Client: The target is a phycobilisome protein from Chamaesiphon: MPHKNQRPLLRATQNQASGDRRSTNYNMSLSTLPVPHNIKFDEAIELTQAFLAQLKKQELTPDGVRDFVSELVKTANGARGFFVTYLTSPDPICDEPQPEIIDALRTHPEVTADLLVKNIAMSTAQQLYHQRRNDSDMVTSSATVAARTTKIIQQINLPQIWNICRELIVSIETGTGSYTDFLTRWGYDEEQKTAIAQAVSQLNV

The starting nanobody, numbered sequentially along its chain, is: QLQLVESGGGLVQAGGSMRLSCAASRNLVYMKVGWHRQAPGKQRELVAKIFNDKITYADSVKGRFTISRDNTKNTVYLQMNSLKVEDTAVYYCAAYYPLEGPEYWGQGTQVTVSS

This is the structural model for those sequences.
Amino acid sequence: MPHKNQRPLLRATQNQASGDRRSTNYNMSLSTLPVPHNIKFDEAIELTQAFLAQLKKQELTPDGVRDFVSELVKTANGARGFFVTYLTSPDPICDEPQPEIIDALRTHPEVTADLLVKNIAMSTAQQLYHQRRNDSDMVTSSATVAARTTKIIQQINLPQIWNICRELIVSIETGTGSYTDFLTRWGYDEEQKTAIAQAVSQLNV
Amino acid sequence: QLQLVESGGGLVQAGGSMRLSCAASRNLVYMKVGWHRQAPGKQRELVAKIFNDKITYADSVKGRFTISRDNTKNTVYLQMNSLKVEDTAVYYCAAYYPLEGPEYWGQGTQVTVSS
């Protein structure tokens, strides 16, 4: 059930040299992926696709990687678009996150910690969904998402993640609490909820 | 939102060929994309899909149909050769991300194979 915030704003950033009052063209050539203010989910997908293409071609500096990802994950829509694109990418460069990506994800932990745990839950539930339908390539894709998300969780080292995991488990067990709306929106059945609770409890245990 | 628009359908004689196109409003890289069809009175069925490097065909079309895509044009194709009357259906293009996001469908294009 995606919904949008219909405010696509494009920002261009230019540095001006003090004293001589000139812009440097090298900054623009090294980081040319501007992130609109109030980005929509679909726009975030497109920008992340462009980012991964540049990353694969080694066209980004470490600071360019860090700046793009941190700006993108400022909002829920930007972070959702980043994760769905990054975690499902067929490119093996996404199997091991670069330190600059981890650094950037740490800059907005209220958004990124929540989505990392939800991505474990969603990928676990999707594995069961696709197993029931004998869709083995989608089972493999969902398992890859879970593995990639686990690596990010292990490297990002955010204490908020463990609190979120506990709250999600409480919502599964009691039918109340902070994650009840998430679980209801996605319509997980009892087998899926059990698998989610198990997967989430195994993060760092 | 992603929009998908099918084209290329119409009337064709049995044994003939036809190519369907699915134009996307944006880049389909890293998405699962495919063609489905629904004949009158039947359930919609998968015809062909591409995900990553894997292409899958329904048994009824293997060797006759070929799915492909052109990422520079944001377009997915279905080349249909050796058409049979039983290939008559509305053909739908579909795309989605496996983890999150809605499943996107086109409006469909009619293919009618006459004997």

Consultant: Every structure and outcome here is a computed prediction, unconfirmed by experiment.

Client: What does N27L/K49I do to the binder?

Consultant: It is expected to hurt badly. The binder's Lys49, in CDR2, forms salt bridges with target Asp135 and Asp137, while Asn27 in CDR1 only grazes target Gln49. The variant has no reliable placement on the target. Removing a positive charge beside two acids is the likely cause, though the swaps aren't separated.

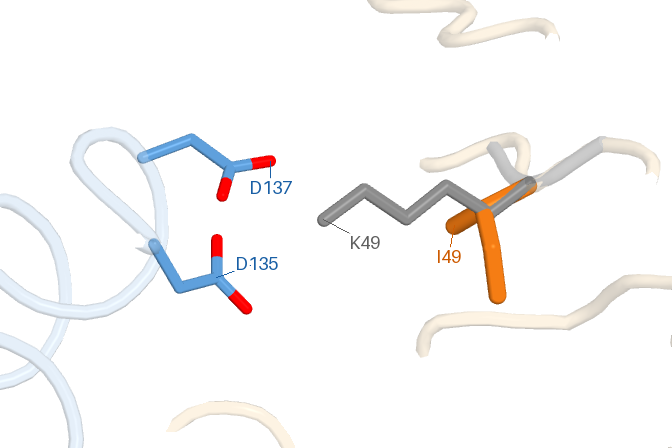
K49I is shown by target Asp135 and Asp137, with the old side chain gray, the new one orange and target residues blue. Only one of the repeated predictions is pictured each time, with dashes for its possible hydrogen bonds; a bond that most other predictions lack is treated as absent in the text.

Client: How about E100F, in CDR3?

Consultant: That is predicted to be strongly deleterious. The binder's Glu100 lies against target Phe41 and Val84 and pairs with target Arg80. Phenylalanine might suit the hydrophobic neighbors, but it cannot form the salt bridge, which may be why no dependable pose emerges.

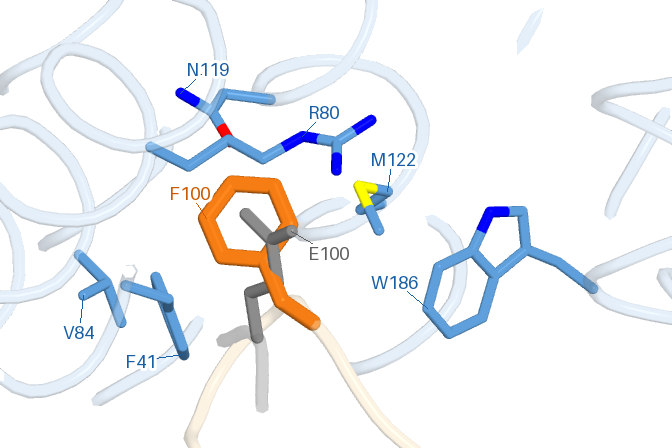
E100F appears among target Phe41, Arg80, Val84 and Trp186.

Client: And Y97F/E100R?

Consultant: It is expected to hurt severely. In the starting design, binder Tyr97 rests on target Ile45 and Val84, and phenylalanine removes only its hydroxyl. Arginine at 100 reverses the charge facing target Arg80. Repulsion is plausible, but the new pose is too uncertain to show it.

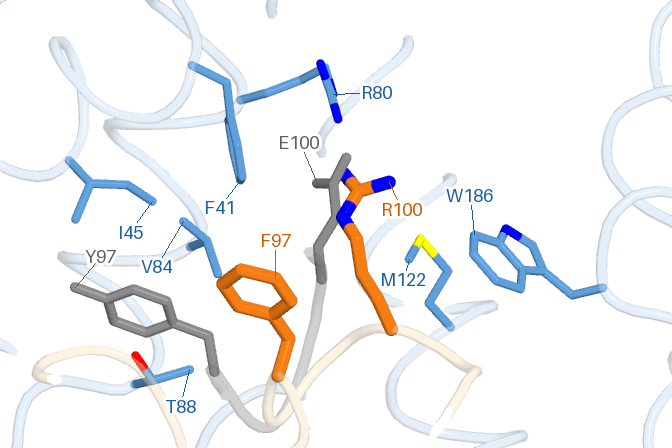
Y97F/E100R is drawn with target Phe41, Ile45, Arg80 and Val84.

Client: What happens with F51L, in CDR2?

Consultant: This swap is predicted to be deleterious, though less so. The binder's Phe51 sits against target Met138 and Ser141, and with leucine the placement becomes unclear. Leucine is also hydrophobic, so the ring's broad, flat surface may be what matters.

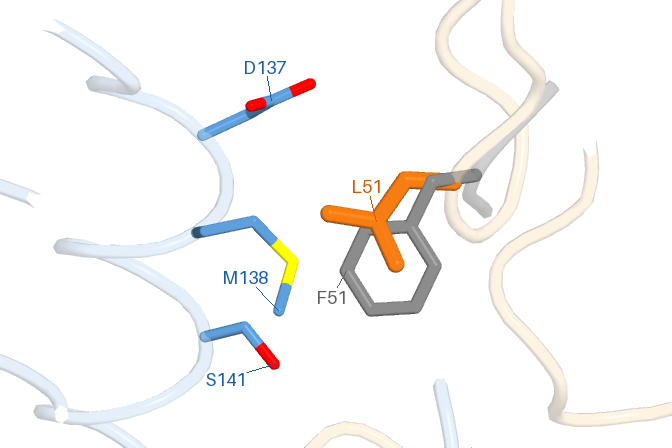
F51L is shown beside target Asp137, Met138 and Ser141.

Client: What about L99I/G101I, in CDR3?

Consultant: The pair is expected to hurt. Binder Leu99 nestles among target Val84, Leu87, Asn119, Met122 and Val145, while Gly101 has no consistent partner. The variant's contacts can't be read reliably. Isoleucine branches nearer the backbone than leucine and may fit that site poorly, or replacing glycine may restrict the loop.

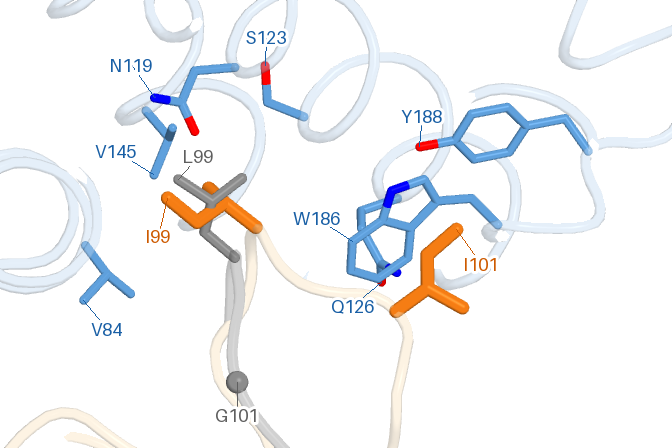
L99I/G101I appears with target Val84, Asn119, Gln126 and Val145.

Client: And N52L, in CDR2?

Consultant: It is predicted to be highly deleterious. The binder's Asn52 touches Pro90 in a target loop, and the leucine variant finds no convincing pose. Leucine could in principle lie against proline too, so this contact doesn't explain the loss.

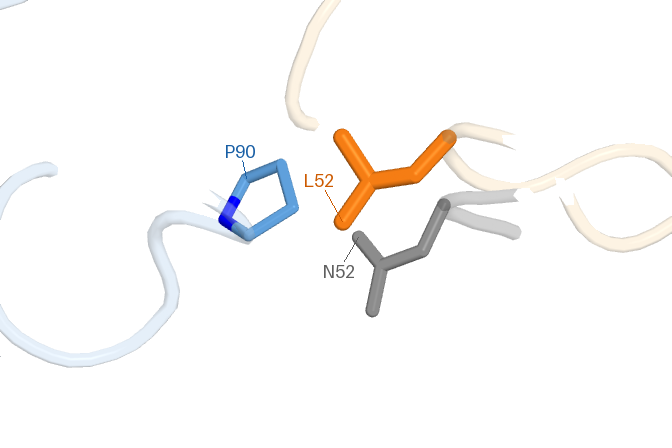
N52L is shown next to target Pro90.

Client: How does P98Y/P102K fare?

Consultant: These CDR3 swaps are expected to hurt greatly. Binder Pro98 leans on target Thr88, whereas Pro102 makes no regular contact, and the variant's placement is unresolved. Losing two prolines could loosen the loop, or tyrosine could be too bulky at 98.

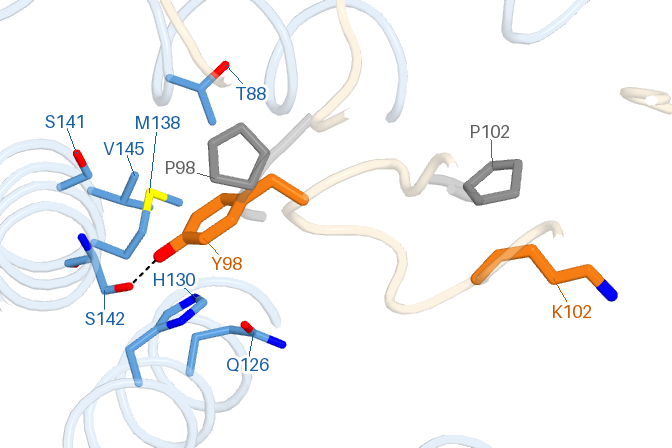
P98Y/P102K is drawn with target Thr88, Gln126, His130 and Ser142.

Client: What of K32Q/E100R?

Consultant: That variant is predicted to be strongly deleterious. Binder Lys32, in CDR1, pairs with target Asp135 and lies along Met138. Glutamine drops that charge, while arginine again removes the acid facing target Arg80. No trustworthy pose results, and either change could be responsible.

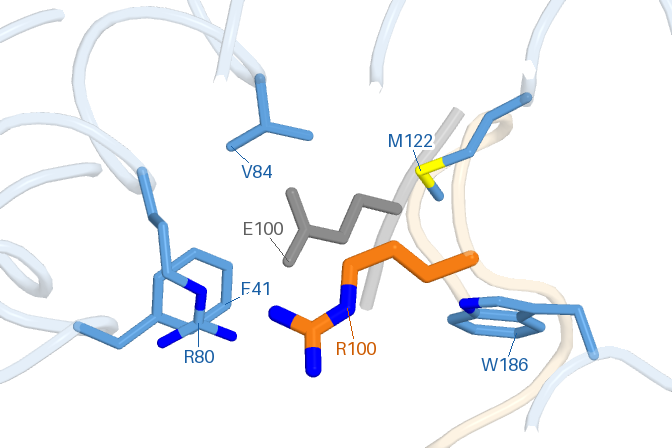
E100R appears near target Phe41, Arg80, Val84 and Trp186.

Client: And V29S, in CDR1?

Consultant: It is expected to help, and this variant becomes the working design. Binder Val29 only brushes target Gln49, and serine has no consistent contact here. Elsewhere, binder Tyr97 loses its contact with target Val84. The contacts don't account for the gain, though a small polar residue may suit a position with so little to pack against.

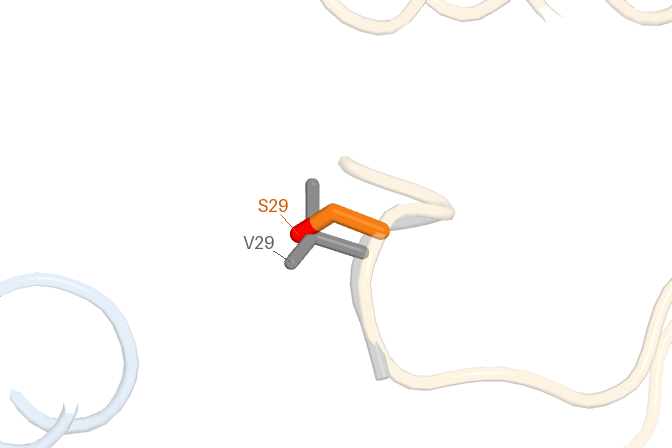
V29S is shown with no target residue near enough to draw.

Client: What does E103D do on that background?

Consultant: It is predicted to be severely deleterious, so the working design keeps Glu103. That CDR3 residue hydrogen-bonds to target Tyr129 and forms a salt bridge with Arg133. Aspartate keeps the charge but is one carbon shorter, and gives no reliable pose. It may fall short of those partners in this arrangement of the loop.

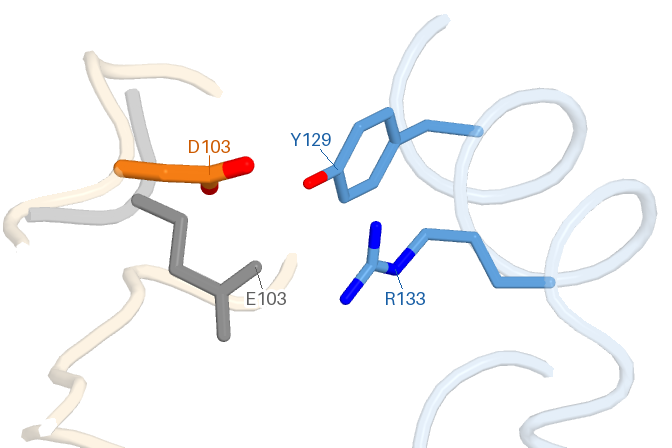
E103D is drawn beside target Tyr129 and Arg133.

Client: How about N27I/Y97F?

Consultant: Together they are predicted to be beneficial, and both carry forward. Binder Asn27 hydrogen-bonds to target Glu46, whereas Ile27 lies against Asp42, Ile45 and Glu46 on that helix and makes a backbone hydrogen bond to Asp42. Binder Tyr97 touches target Phe41 and Ile45, but Phe97 has no stable partner. Contacts with target Leu87 and Trp186 and the bond to Tyr129 also go. The new packing at 27 may outweigh these losses, although neither swap is isolated. The result also points to E100R as the likelier problem in Y97F/E100R.

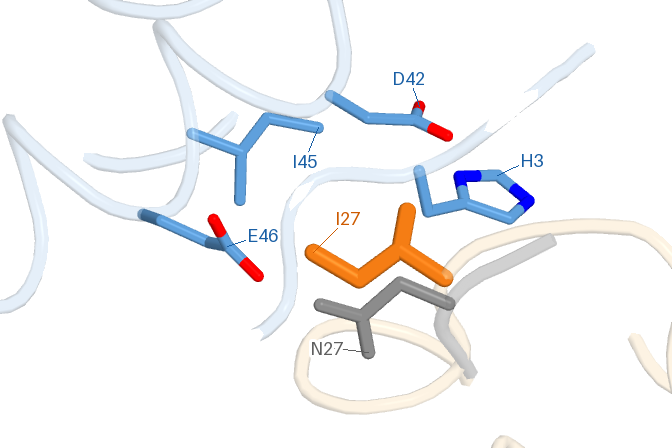
N27I appears with target Asp42, Ile45 and Glu46.

Client: And Y96A/E103D?

Consultant: This pair is expected to help, and it joins the working design. Binder Tyr96, in CDR3, hydrogen-bonds to target Gln126 and His130 and touches Met138. Alanine keeps only the Met138 contact. Asp103 gives up the salt bridge to target Arg133 and makes a backbone hydrogen bond to Tyr129, despite sitting near the like-charged Asp135.

The pose shifts as well. Binder Phe97 now meets target Val84 and Thr88, and Phe51 trades target Ser141 for Asp137. Salt bridges from binder Lys49 to target Asp135 and from binder Lys54 to target Asp137 disappear. Since E103D alone fares badly on an earlier background, removing the bulky tyrosine may allow a seating that accommodates aspartate.

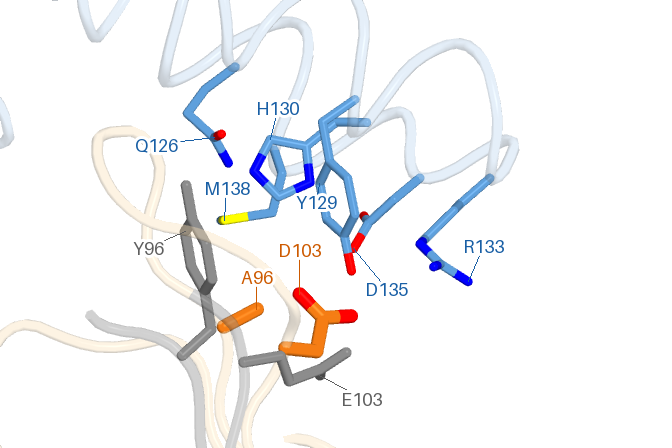
Y96A/E103D is shown among target Gln126, Tyr129, His130, Arg133, Asp135 and Met138.

Client: What happens with N52M/D103E?

Consultant: It is expected to hurt badly and is left behind. The swaps replace binder Asn52, against target Pro90, and Asp103, bonded to target Tyr129, leaving no credible pose. Methionine may share leucine's difficulty at 52, or the longer glutamate may no longer suit the shifted loop.

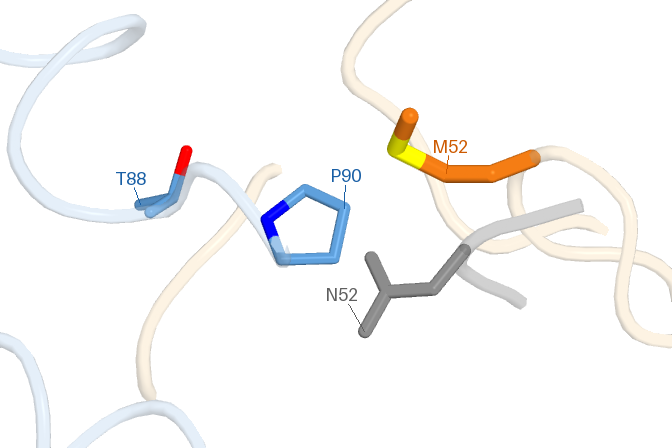
N52M is drawn near target Thr88 and Pro90.

Client: What about I27N/P98A?

Consultant: That is predicted to be beneficial, and it becomes the working design. Restored binder Asn27 keeps the backbone bond to target Asp42 and the packing against Asp42 and Ile45, losing Glu46, so isoleucine isn't essential there. Binder Ala98 retains proline's contacts with target Ser141 and Ser142, including the backbone bond to Ser142, but leaves Thr88 and Val145. Binder Phe97 also leaves Thr88 and gains a backbone bond to target Gln126, while Phe51 regains target Ser141. Removing the proline ring may let CDR3 settle better against the helices.

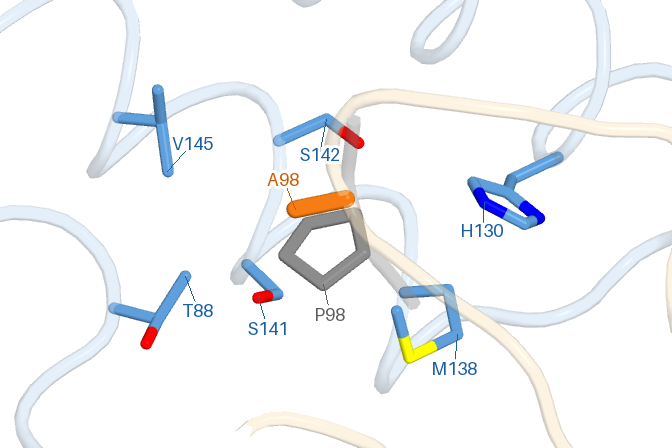
P98A appears with target Thr88, Ser141, Ser142 and Val145.

Client: And K32R/E100R?

Consultant: The combination is predicted to be highly deleterious and isn't kept. Binder Lys32 now pairs with both target Asp135 and Asp137, while Glu100 rests on target Trp186 and makes a backbone bond to Gln126. The variant cannot be placed with confidence. Arginine preserves the charge at 32 but changes the shape. Every variant carrying E100R does poorly, though Glu100 no longer pairs with target Arg80 here, so losing that bridge can't be the whole explanation.

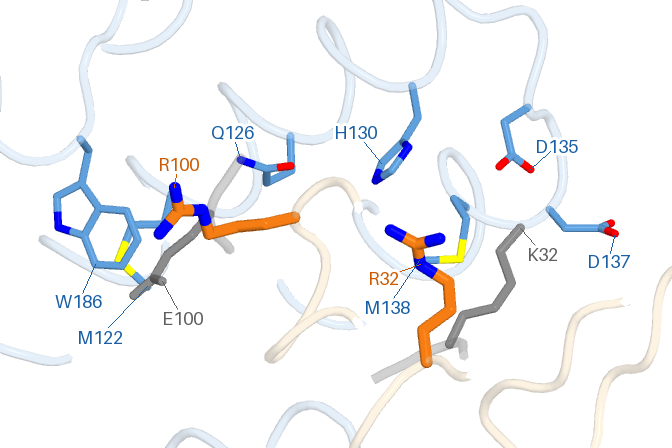
K32R/E100R is shown with target Gln126, Asp135, Asp137 and Trp186.

Client: How does N52S/A98V do?

Consultant: It is expected to hurt greatly, leaving the working design unchanged. Binder Ser52 only skims target Pro90, where asparagine packs against it. Val98 keeps alanine's contacts and adds target Met138, but binder Ala96 loses Met138, Lys32 stops packing against target Asp137, and Leu99 loses target Asn119. The branched valine may nudge its neighbors away, and serine may be too short.

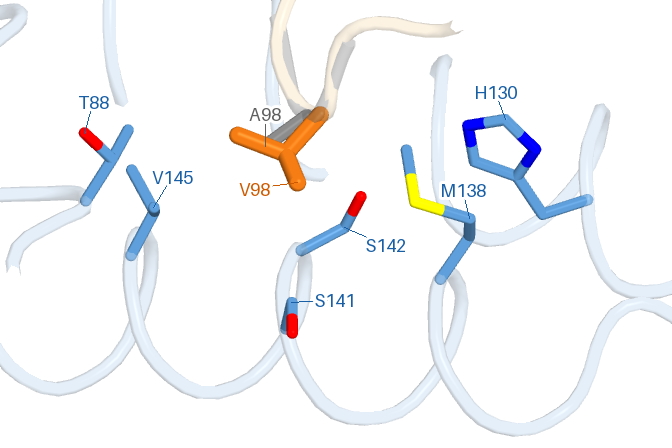
A98V is drawn beside target Met138, Ser141 and Ser142.

Client: Which design comes out best overall?

Consultant: The one carrying V29S/Y96A/Y97F/P98A/E103D, a set predicted to be strongly beneficial relative to the start, with a confidently modelled interface. Its sequence is: QLQLVESGGGLVQAGGSMRLSCAASRNLSYMKVGWHRQAPGKQRELVAKIFNDKITYADSVKGRFTISRDNTKNTVYLQMNSLKVEDTAVYYCAAAFALEGPDYWGQGTQVTVSS

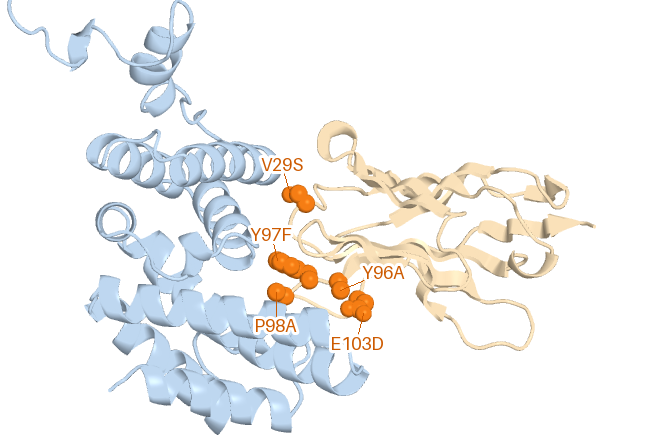
The whole complex shows the target in pale blue and the binder in pale orange, with side chains that differ from the start as orange spheres.

Client: So what does this target want from a binder?

Consultant: The predictions favor a CDR3 that lies close against the helices, with backbone hydrogen bonds to target Gln126, Tyr129, His130 and Ser142. That goes with small alanines at binder positions 96 and 98, phenylalanine at 97 against target Val84, and leucine at 99 among target Asn119, Met122, Ser123 and Val145. Glutamate is preferred at 100, while aspartate at 103 is favored only alongside Ala96.

Outside CDR3, they favor binder lysines at 32 and 49 facing the target's acidic Asp135 and Asp137 patch, an aromatic ring at 51 over target Met138, and asparagine at 52 beside target Pro90. In CDR1, Asn27 and Tyr30 cover the target helix around Ile45, and a small polar Ser29 ends up hydrogen-bonded to target Gln49.

They disfavor phenylalanine at binder position 100 and leucine at 51 or 52. On the weaker evidence of paired swaps, they also argue against arginine at 100, other replacements at 52, larger side chains at 98, isoleucines at 99 and 101, and removing the charge at 32 or 49.